The target is a DUF1832 domain-containing protein from Gammaproteobacteria, and the sequence used here may be just one domain of it. The site is built mostly from helices and mixes hydrophobic side chains with polar and charged ones.

Target sequence: MFPTRIQLSKKTWDRLQFLQTKTRLTPNVLARTAIALALRDTRTATINDTRPEQVHVINRDVLFGDQEKVYEVLIQQFCSEQKVEADYQSIIRSLIDSGLHKMGHVKKLLDLKTFFMADTKG

The binder is a nanobody of 117 residues, numbered sequentially rather than by an antibody scheme.

Starting design: QLQLVESGGGLVQAGGSLRLSCTASGSGYIWGWFRQGPGKEREFVASIRVSTGITYYVDSVKGRFTISRDNAKNTLYLQMNSLKSEDTAVYYCAAFPIVSSIVTVHWGKGTRVTVSS

Computed backbone of the complex, before any changes:
Amino acid sequence: MFPTRIQLSKKTWDRLQFLQTKTRLTPNVLARTAIALALRDTRTATINDTRPEQVHVINRDVLFGDQEKVYEVLIQQFCSEQKVEADYQSIIRSLIDSGLHKMGHVKKLLDLKTFFMADTKG
Amino acid sequence: QLQLVESGGGLVQAGGSLRLSCTASGSGYIWGWFRQGPGKEREFVASIRVSTGITYYVDSVKGRFTISRDNAKNTLYLQMNSLKSEDTAVYYCAAFPIVSSIVTVHWGKGTRVTVSS
């Protein structure tokens, strides 16, 4: 079961807000996308279970919407593949950070839309 | 946009086998099977990572069920062996696509599996 309140580092939250200004996507959509990208390519995911000193709290239902059980399955698949033993708080933070690093090369709204829209063609 | 169609459900005697299929009109990076028994919540059964083929199973089906995927046909399978009455459920295919500005899960309509004694 995911924690009710997800603690993000200030650095992570600042990155989400920056991407929001460039994409017009809300921080919760961007964070979910970051998790999805990290779960797609797990080669660079690093789990850090250190609690950040300064946090921004996002509620579980805001982060995942009605997809919480789906993301739980995805994260369990990831943990099984990578032999990860950490709490969900640490795993979710680490996946967001990993995905945001992948998104760090997206510098224009068009680039981000192109990145996502390429997958809808099937 | 992503459409999932399950098939292969039916009535089978305990100890028997069935193979479920799910054909998709799009892609994703993780696919899975869920099921919902009478009066129960939908529960996870099995998942597979497309790129690696690595699978994950709920404990109650390990050794009896096998999830697999045919990349050329964009089709997900669930081979169910040694079926038990508690496996009776509507089975749902799910895909986790990487689409547009919204990350969502897509569900099929389900296929019914009834295991009789």
């Amino acid at each position: 079961m995911f924690p009710t309140r997800i603690q993000l580092s200030k650095k992570t939250w600042d990155r989400l807000q920056f991407l929001q200004t460039k994409t017009r996507l809300t921080p919760n959509v961007l964070a979910r996308t970051a998790i999805a990208l990290a779960l797609r390519d797990t080669r660079t995911a690093t789990i850090n279970d250190t609690r950040p000193e300064q946090v921004h709290v996002i509620n579980r239902d805001v982060l995942f919407g009605d997809q919480e059980k789906v993301y739980e399955v995805l994260i369990q698949q990831f943990c099984s593949e990578q032999k990860v033993e950490a709490d969900y708080q640490s795993i979710i933070r680490s996946l967001i950070d990993s995905g945001l690093h992948k998104m760090g090369h997206v510098k224009k709204l068009l680039d981000l839309k192109t990145f996502f829209m390429a997958d809808t063609k099937g | 946009q992503l459409q999932l169609v399950e098939s292969g459900g039916g009535l089978v005697q305990a100890g028997g086998s069935l193979r479920l299929s799910c054909t998709a009109s799009g892609s994703g990076y993780i696919w899975g099977w869920f099921r919902q028994g009478p009066g129960k919540e939908r529960e996870f059964v099995a998942s597979i990572r497309v790129s690696t083929g690595i699978t994950y199973y709920v404990d109650s089906v390990k050794g009896r069920f096998t999830i697999s995927r045919d990349n050329a046909k964009n089709t997900l399978y669930l081979q169910m062996n040694s079926l038990k009455s508690e496996d009776t459920a509507v089975y749902y295919c799910a895909a986790f696509p990487i689409v547009s500005s919204i990350v969502t899960v897509h569900w099929g309509k389900g296929t019914r599996v009834t295991v009789s004694s």

All structures and binding outcomes here are computed estimates, and none has been measured.

In the starting model, the binder's CDR2 region lies against target Gln77, Ser80 and Glu81. Its framework residues Phe34 and Phe44 cover target Val73, and CDR3 reaches target Ala36, Arg40, Val70 and Leu74. Each variant is made from the baseline, the best design so far, and compared with it.

## Variant 1: position 47

Should Ser47→Glu be adopted, the target is predicted to be held more weakly. Binder Ser47, on the strand entering CDR2, hydrogen-bonds to target Gln77, whereas the glutamate variant has no reliably modelled pose. A longer, charged side chain probably fits poorly this close to the helix. The baseline stays.

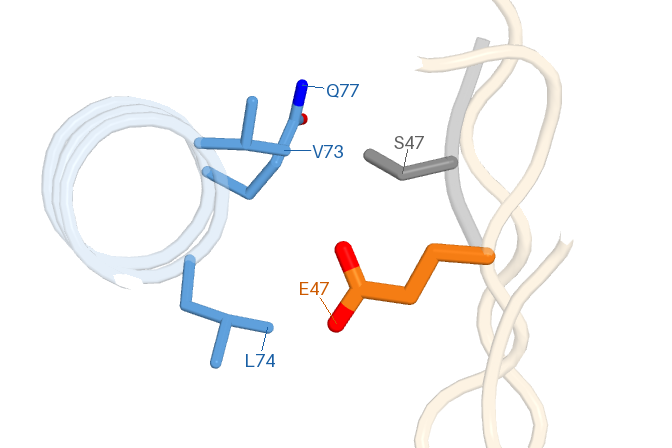
Ser47→Glu, with the old side chain in gray, the new one in orange, and target Val73, Leu74 and Gln77 in blue. Each close-up shows one of several predicted models, with close polar atoms joined by dashes; the description keeps to bonds found in a majority of the models.

## Variant 2: positions 29 and 48

Versus the baseline, the variant with Tyr29→Phe and Ile48→Pro is predicted to be a far weaker binder, and it is dropped. Binder Tyr29, in CDR1, rests on target Arg40, while binder Ile48 only grazes target Gln77. The variant cannot be placed with confidence. Proline may distort the strand between binder Ser47 and Arg49, but the effects of the two mutations cannot be separated.

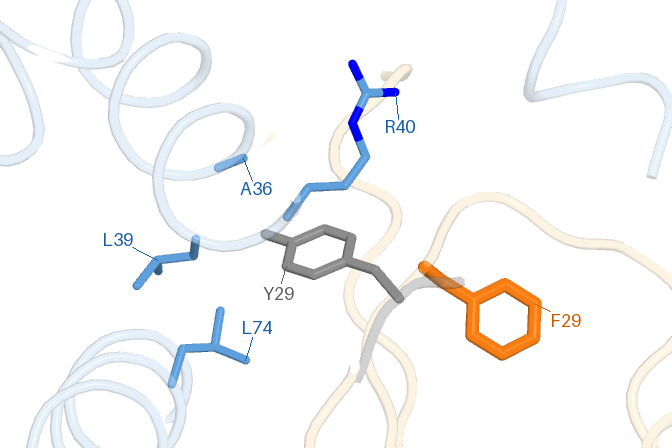
Tyr29→Phe, laid onto the earlier pose, near target Ala36, Leu39, Arg40 and Leu74.

## Variant 3: position 49

Predicted binding by the Arg49→Ile variant falls far behind that of the baseline. Binder Arg49, in CDR2, hydrogen-bonds to the backbone of target Leu39 and Arg40, and lies against target Glu81 in a salt bridge. Isoleucine offers neither charge nor side-chain hydrogen bonds, which plausibly explains why no dependable pose emerges. Arginine stays.

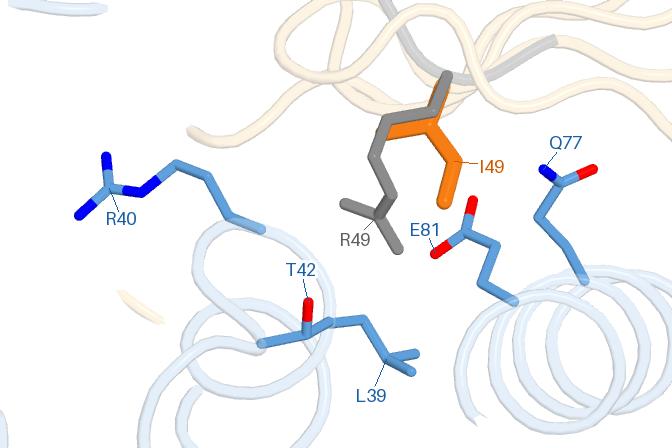
Arg49→Ile, laid onto the earlier pose, with target Leu39, Arg40, Thr42, Gln77 and Glu81.

## Variant 4: positions 97 and 101

With Pro97→Thr and Ser101→Gly, the nanobody is expected to hold the target far more tightly. Neither CDR3 position does much directly: 97 has no lasting contact either way, and 101 goes from brushing target Val29, Thr33 and Phe116 to brushing Thr33, Ala36 and Phe116. Nearby, however, binder Ile98 gains packing on target Ala36, and binder Val103 gains a backbone hydrogen bond to target Gln67.

Removing proline and adding glycine both loosen a backbone, so the pair may let the loop settle better. Both mutations enter the baseline.

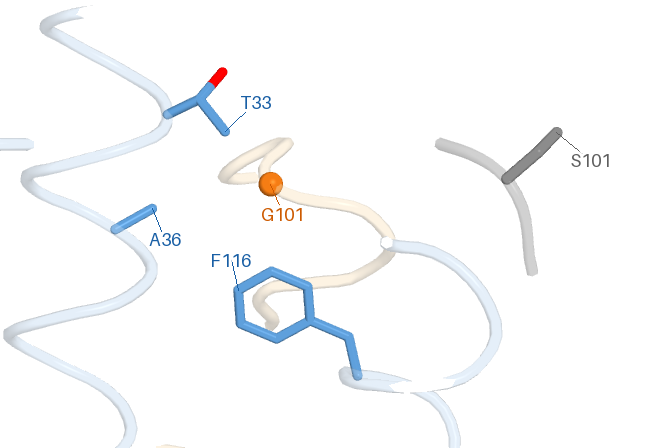
Ser101→Gly, with the old binder laid onto the new pose, beside target Thr33, Ala36 and Phe116.

## Variant 5: position 52

Against the new baseline, the Thr52→Asp variant is modelled as the weaker binder. Binder Thr52, in the CDR2 turn, lightly touches target Glu81, and aspartate makes no persistent contact. So little contact is lost that repulsion between the carboxylates seems a likelier cause. Threonine is retained.

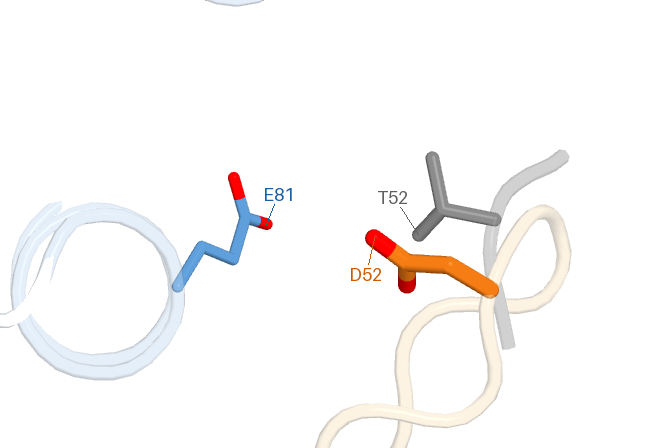
Thr52→Asp near target Glu81.

## Variant 6: positions 49 and 96

Computed binding by the variant with Arg49→Asn and Phe96→Trp resembles that of the baseline. Binder Asn49 gives up the arginine's hydrogen bonds to target Thr42 and the Arg40 backbone, and replaces the salt bridge to target Glu81 with a hydrogen bond. Binder Trp96 still packs against target Val73 and Leu74, and trades packing on Val70 for a hydrogen bond to its backbone.

Elsewhere, binder Ile98 gains target Leu74, and binder Ile102 gains target Phe115 and Phe116, while binder Phe34 and Val103 lose their contacts with target Val73 and Gln67, respectively. Gains and losses may cancel, and neither mutation is kept.

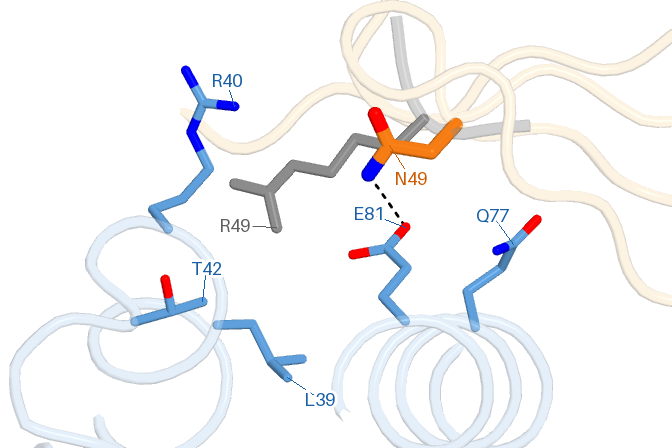
Arg49→Asn among target Leu39, Arg40, Thr42, Gln77 and Glu81.

## Variant 7: positions 29, 47 and 96

Should Tyr29→Gln, Ser47→His and Phe96→Lys be adopted, the predicted hold on the target is far weaker. In the baseline, binder Tyr29 engages target Leu39, Arg40 and Leu74, binder Ser47 bonds to target Gln77, and binder Phe96 covers target Val70, Val73 and Leu74. The variant finds no convincing pose and is discarded. A charge on that hydrophobic patch and crowding at 47 are both plausible causes.

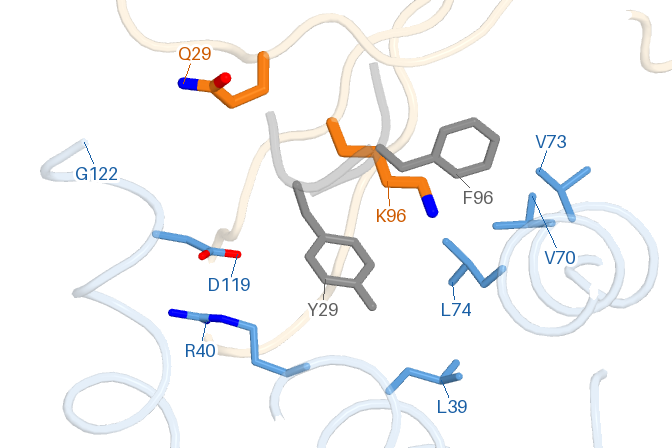
Tyr29→Gln and Phe96→Lys, laid onto the earlier pose, near target Leu39, Arg40, Val70, Val73 and Leu74.

## Variant 8: positions 47 and 105

Versus the baseline, the variant with Ser47→Asp and Val105→Ile is expected to bind far more weakly. The original binder residues bond to target Gln77 and pack against target Val70, respectively, but the new pose is too uncertain to read. Given the glutamate result, an acid at 47 is the main suspect, although extra bulk at 105 may contribute. Neither is carried forward.

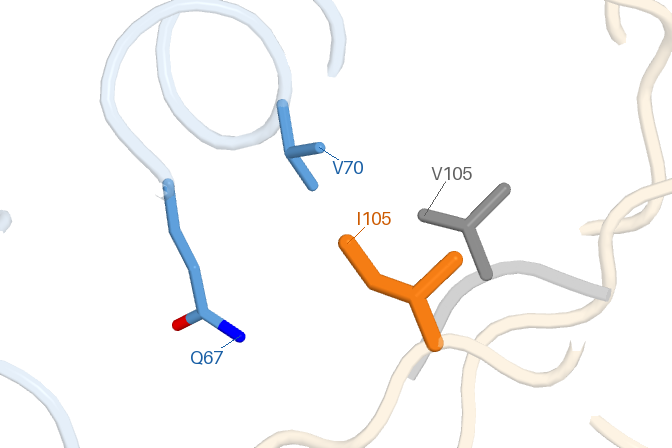
Val105→Ile beside target Gln67 and Val70.

## Variant 9: positions 49 and 101

Modelled binding by the variant with Arg49→Lys and Gly101→Arg trails the baseline by a wide margin. Binder Lys49 keeps the salt bridge to target Glu81 and lies against Gln77, but loses the hydrogen bonds to target Arg40 and Thr42. Binder Arg101 presses on target Thr33 and Leu37, where glycine made only glancing contact.

Binder Ile30 also gains target Leu74, and binder Arg42 makes a backbone hydrogen bond to target Lys69, so added contacts alone are a poor guide. The lost hydrogen bonds or a less adaptable CDR3 could be responsible. The baseline stands.

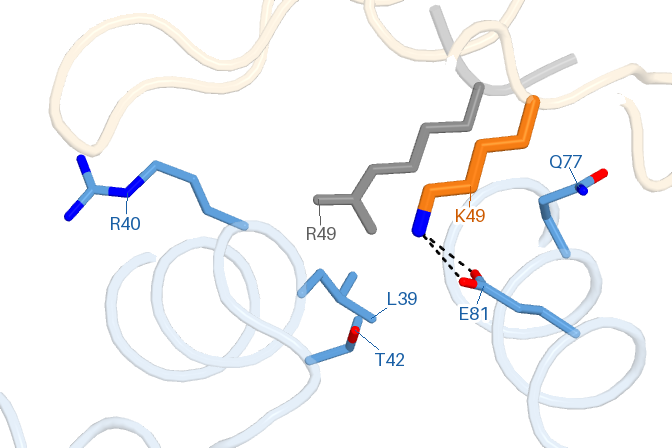
Arg49→Lys with target Leu39, Arg40, Thr42, Gln77 and Glu81.

## Variant 10: position 29

With Tyr29→Thr, the target is predicted to be held more tightly. The binder's tyrosine hydrogen-bonds to the backbone of target Leu39 and packs against Arg40 and Leu74, while threonine merely skims Arg40. In exchange, binder Ile30, Ile98 and Ser100 gain packing on target Leu74, Leu39 and Phe115, respectively. Removing the ring seems to let its neighbours seat better. Thr29 joins the baseline.

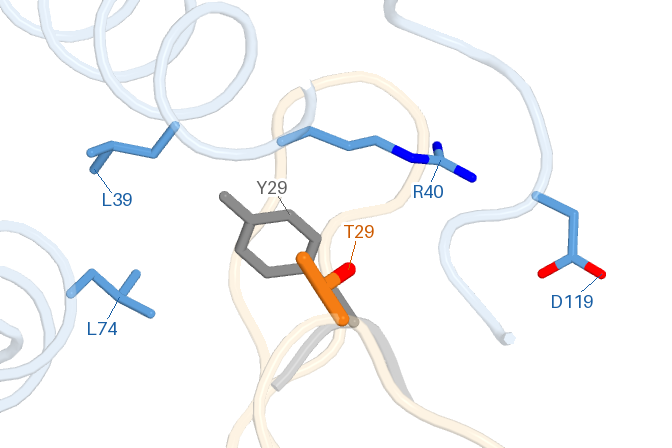
Tyr29→Thr near target Leu39, Arg40, Leu74 and Asp119.

## Variant 11: position 100

Compared with the baseline, the Ser100→Asn variant is predicted to be about as good a binder. Binder Ser100 rests against target Phe115, and asparagine finds no regular partner, so that contact appears to matter little. The baseline is unchanged.

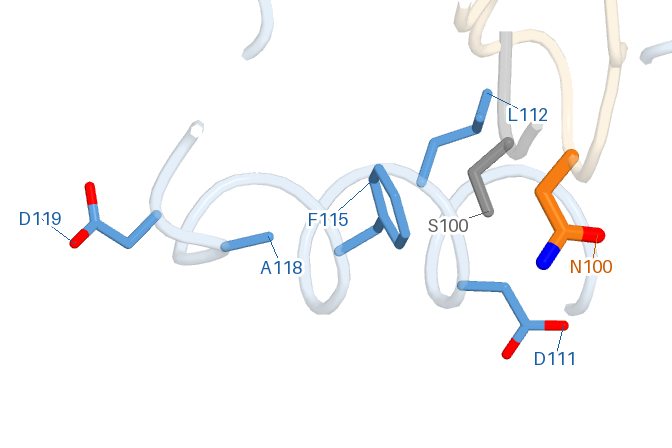
Ser100→Asn near target Asp111, Leu112, Phe115, Ala118 and Asp119.

## Variant 12: positions 47, 55 and 96

Computed binding by the variant with Ser47→Gly, Thr55→Tyr and Phe96→Asn falls far short of the baseline. Binder Ser47 bonds to target Gln77, binder Thr55 bonds through its backbone to target Ser80, and binder Phe96 covers the hydrophobic patch. No trustworthy pose remains after the changes. Losing the hydroxyl at 47 and the ring at 96 could each be costly, but no mutation is isolated, and all are dropped.

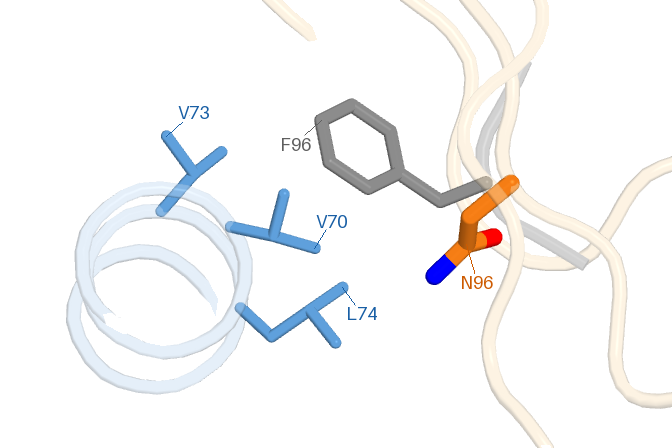
Phe96→Asn, laid onto the earlier pose, over target Val70, Val73 and Leu74.

## Variant 13: positions 27, 48 and 54

Should Ser27→Asp, Ile48→Leu and Ile54→Val be adopted, the target is expected to be held about as tightly. Binder position 27 still has no stable contact, and 48 still only brushes target Gln77. Binder Val54 keeps the isoleucine's backbone hydrogen bond to target Gln77 and its packing on Glu81. Unchanged contacts fit the unchanged outcome, and the baseline remains.

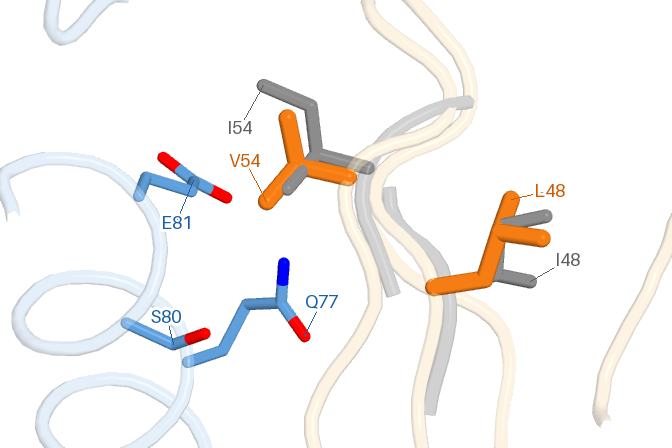
Ile54→Val and Ile48→Leu beside target Gln77, Ser80 and Glu81.

## Variant 14: positions 30, 97 and 100

Versus the baseline, the variant with Ile30→Val, Thr97→Val and Ser100→Asn is modelled as the stronger binder. Binder Val30 sits on target Leu74 and Gln77 just as isoleucine does, and binder position 97 still lacks a steady partner. Binder Asn100 swaps packing on target Phe115 for faint contact with Leu37 and Leu112.

These contacts do not explain the gain. Ser100→Asn alone is neutral, which points to the valines or to the combination. All three enter the baseline.

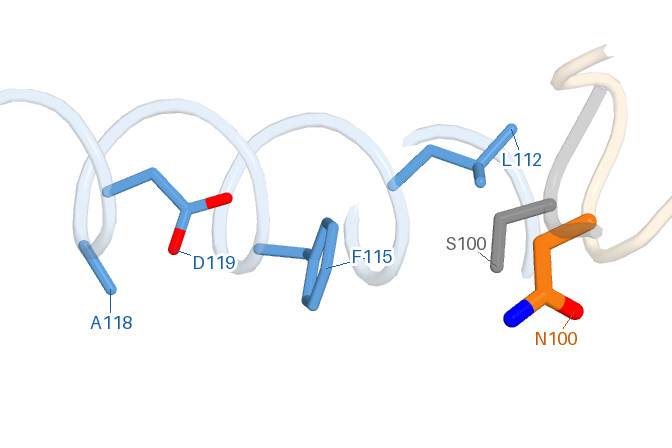
Ser100→Asn with target Leu112, Phe115, Ala118 and Asp119.

## Variant 15: positions 54 and 103

Predicted binding by the variant with Ile54→Ser and Val103→Ser lags far behind the baseline. Binder Ser54 preserves the contacts with target Gln77 and Glu81. Binder Ser103 keeps the backbone bond to target Gln67 and adds a hydrogen bond to its packing on Tyr71, but loses target Leu74, which binder Ile98 picks up. The serines bury less nonpolar surface, and the new bond probably cannot compensate. Neither is kept.

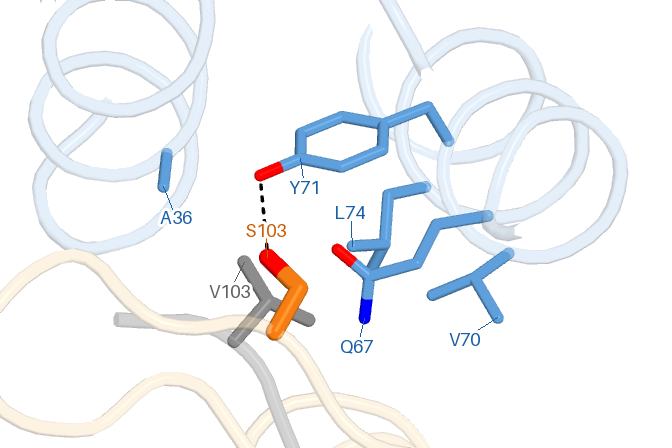
Val103→Ser among target Ala36, Gln67, Val70, Tyr71 and Leu74.

## Variant 16: positions 30, 47 and 54

With Val30→Leu, Ser47→Tyr and Ile54→Gly, the nanobody is expected to hold the target far more weakly. The original binder residues all meet target Gln77, with 30 also on target Leu74 and 54 on target Glu81. The variant has no credible pose. Larger residues at 30 and 47 may crowd the helix, while glycine removes side-chain packing. The baseline is retained.

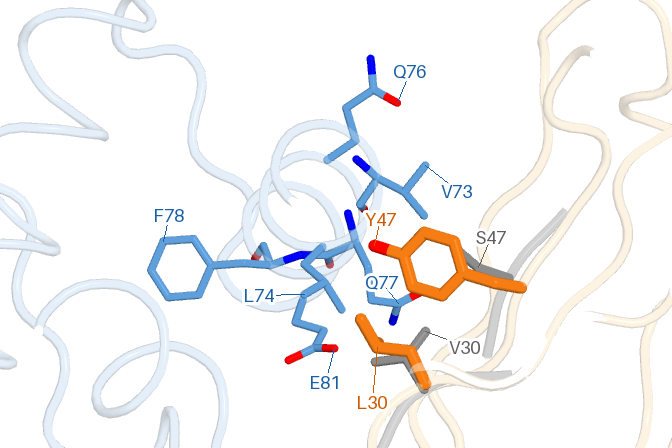
Val30→Leu and Ser47→Tyr, laid onto the earlier pose, against target Val73, Leu74, Gln76, Gln77, Phe78 and Glu81.

## What the predictions favor

The best design is variant 14, which is predicted to bind far better than the start. It differs from the start by Tyr29→Thr, Ile30→Val, Pro97→Val, Ser100→Asn and Ser101→Gly, and its interface is modelled with confidence.

Final design: QLQLVESGGGLVQAGGSLRLSCTASGSGTVWGWFRQGPGKEREFVASIRVSTGITYYVDSVKGRFTISRDNAKNTLYLQMNSLKSEDTAVYYCAAFVIVNGIVTVHWGKGTRVTVSS

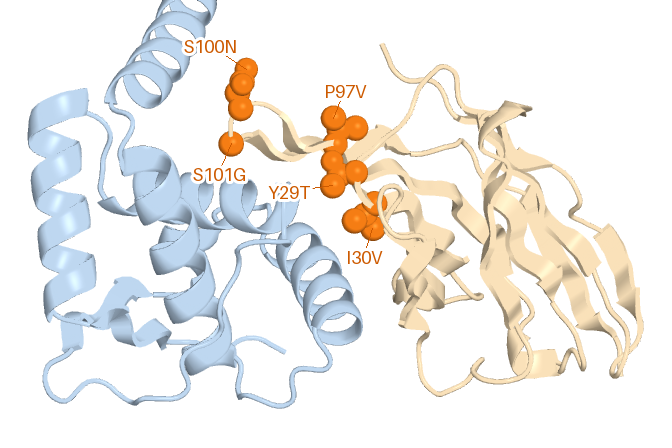
The final complex, with the target in pale blue, the binder in pale orange, and side chains that differ from the start as orange spheres.

The predictions favor hydrophobic cover for target Val70, Tyr71, Val73 and Leu74, supplied by binder Val30, Phe34, Phe44, Phe96, Val103 and Val105. Binder Ile98 extends that cover to target Ala36, Leu39 and Arg40, and binder Ile102 to target Phe115 and Phe116. Binder Tyr56 lies on target Gln76 and Ser80, and binder Glu41 forms a salt bridge with target Lys69, though no variant tests these last four binder positions.

Around target Gln77 and Glu81, the favored binder has a small hydrogen-bonding serine at 47, a branched aliphatic residue at 54, and arginine at 49, where asparagine is tolerated alongside Trp96. Threonine is preferred to tyrosine at binder position 29, and CDR3 does best with Gly101 together with a replacement for Pro97.

The predictions argue against glutamate at binder position 47, isoleucine at 49 and aspartate at 52. On the less direct evidence of combined mutations, they also disfavor the other replacements tried at 47, proline at 48, Lys49 paired with Arg101, a polar or charged residue in place of the ring at 96, and serines at 54 and 103.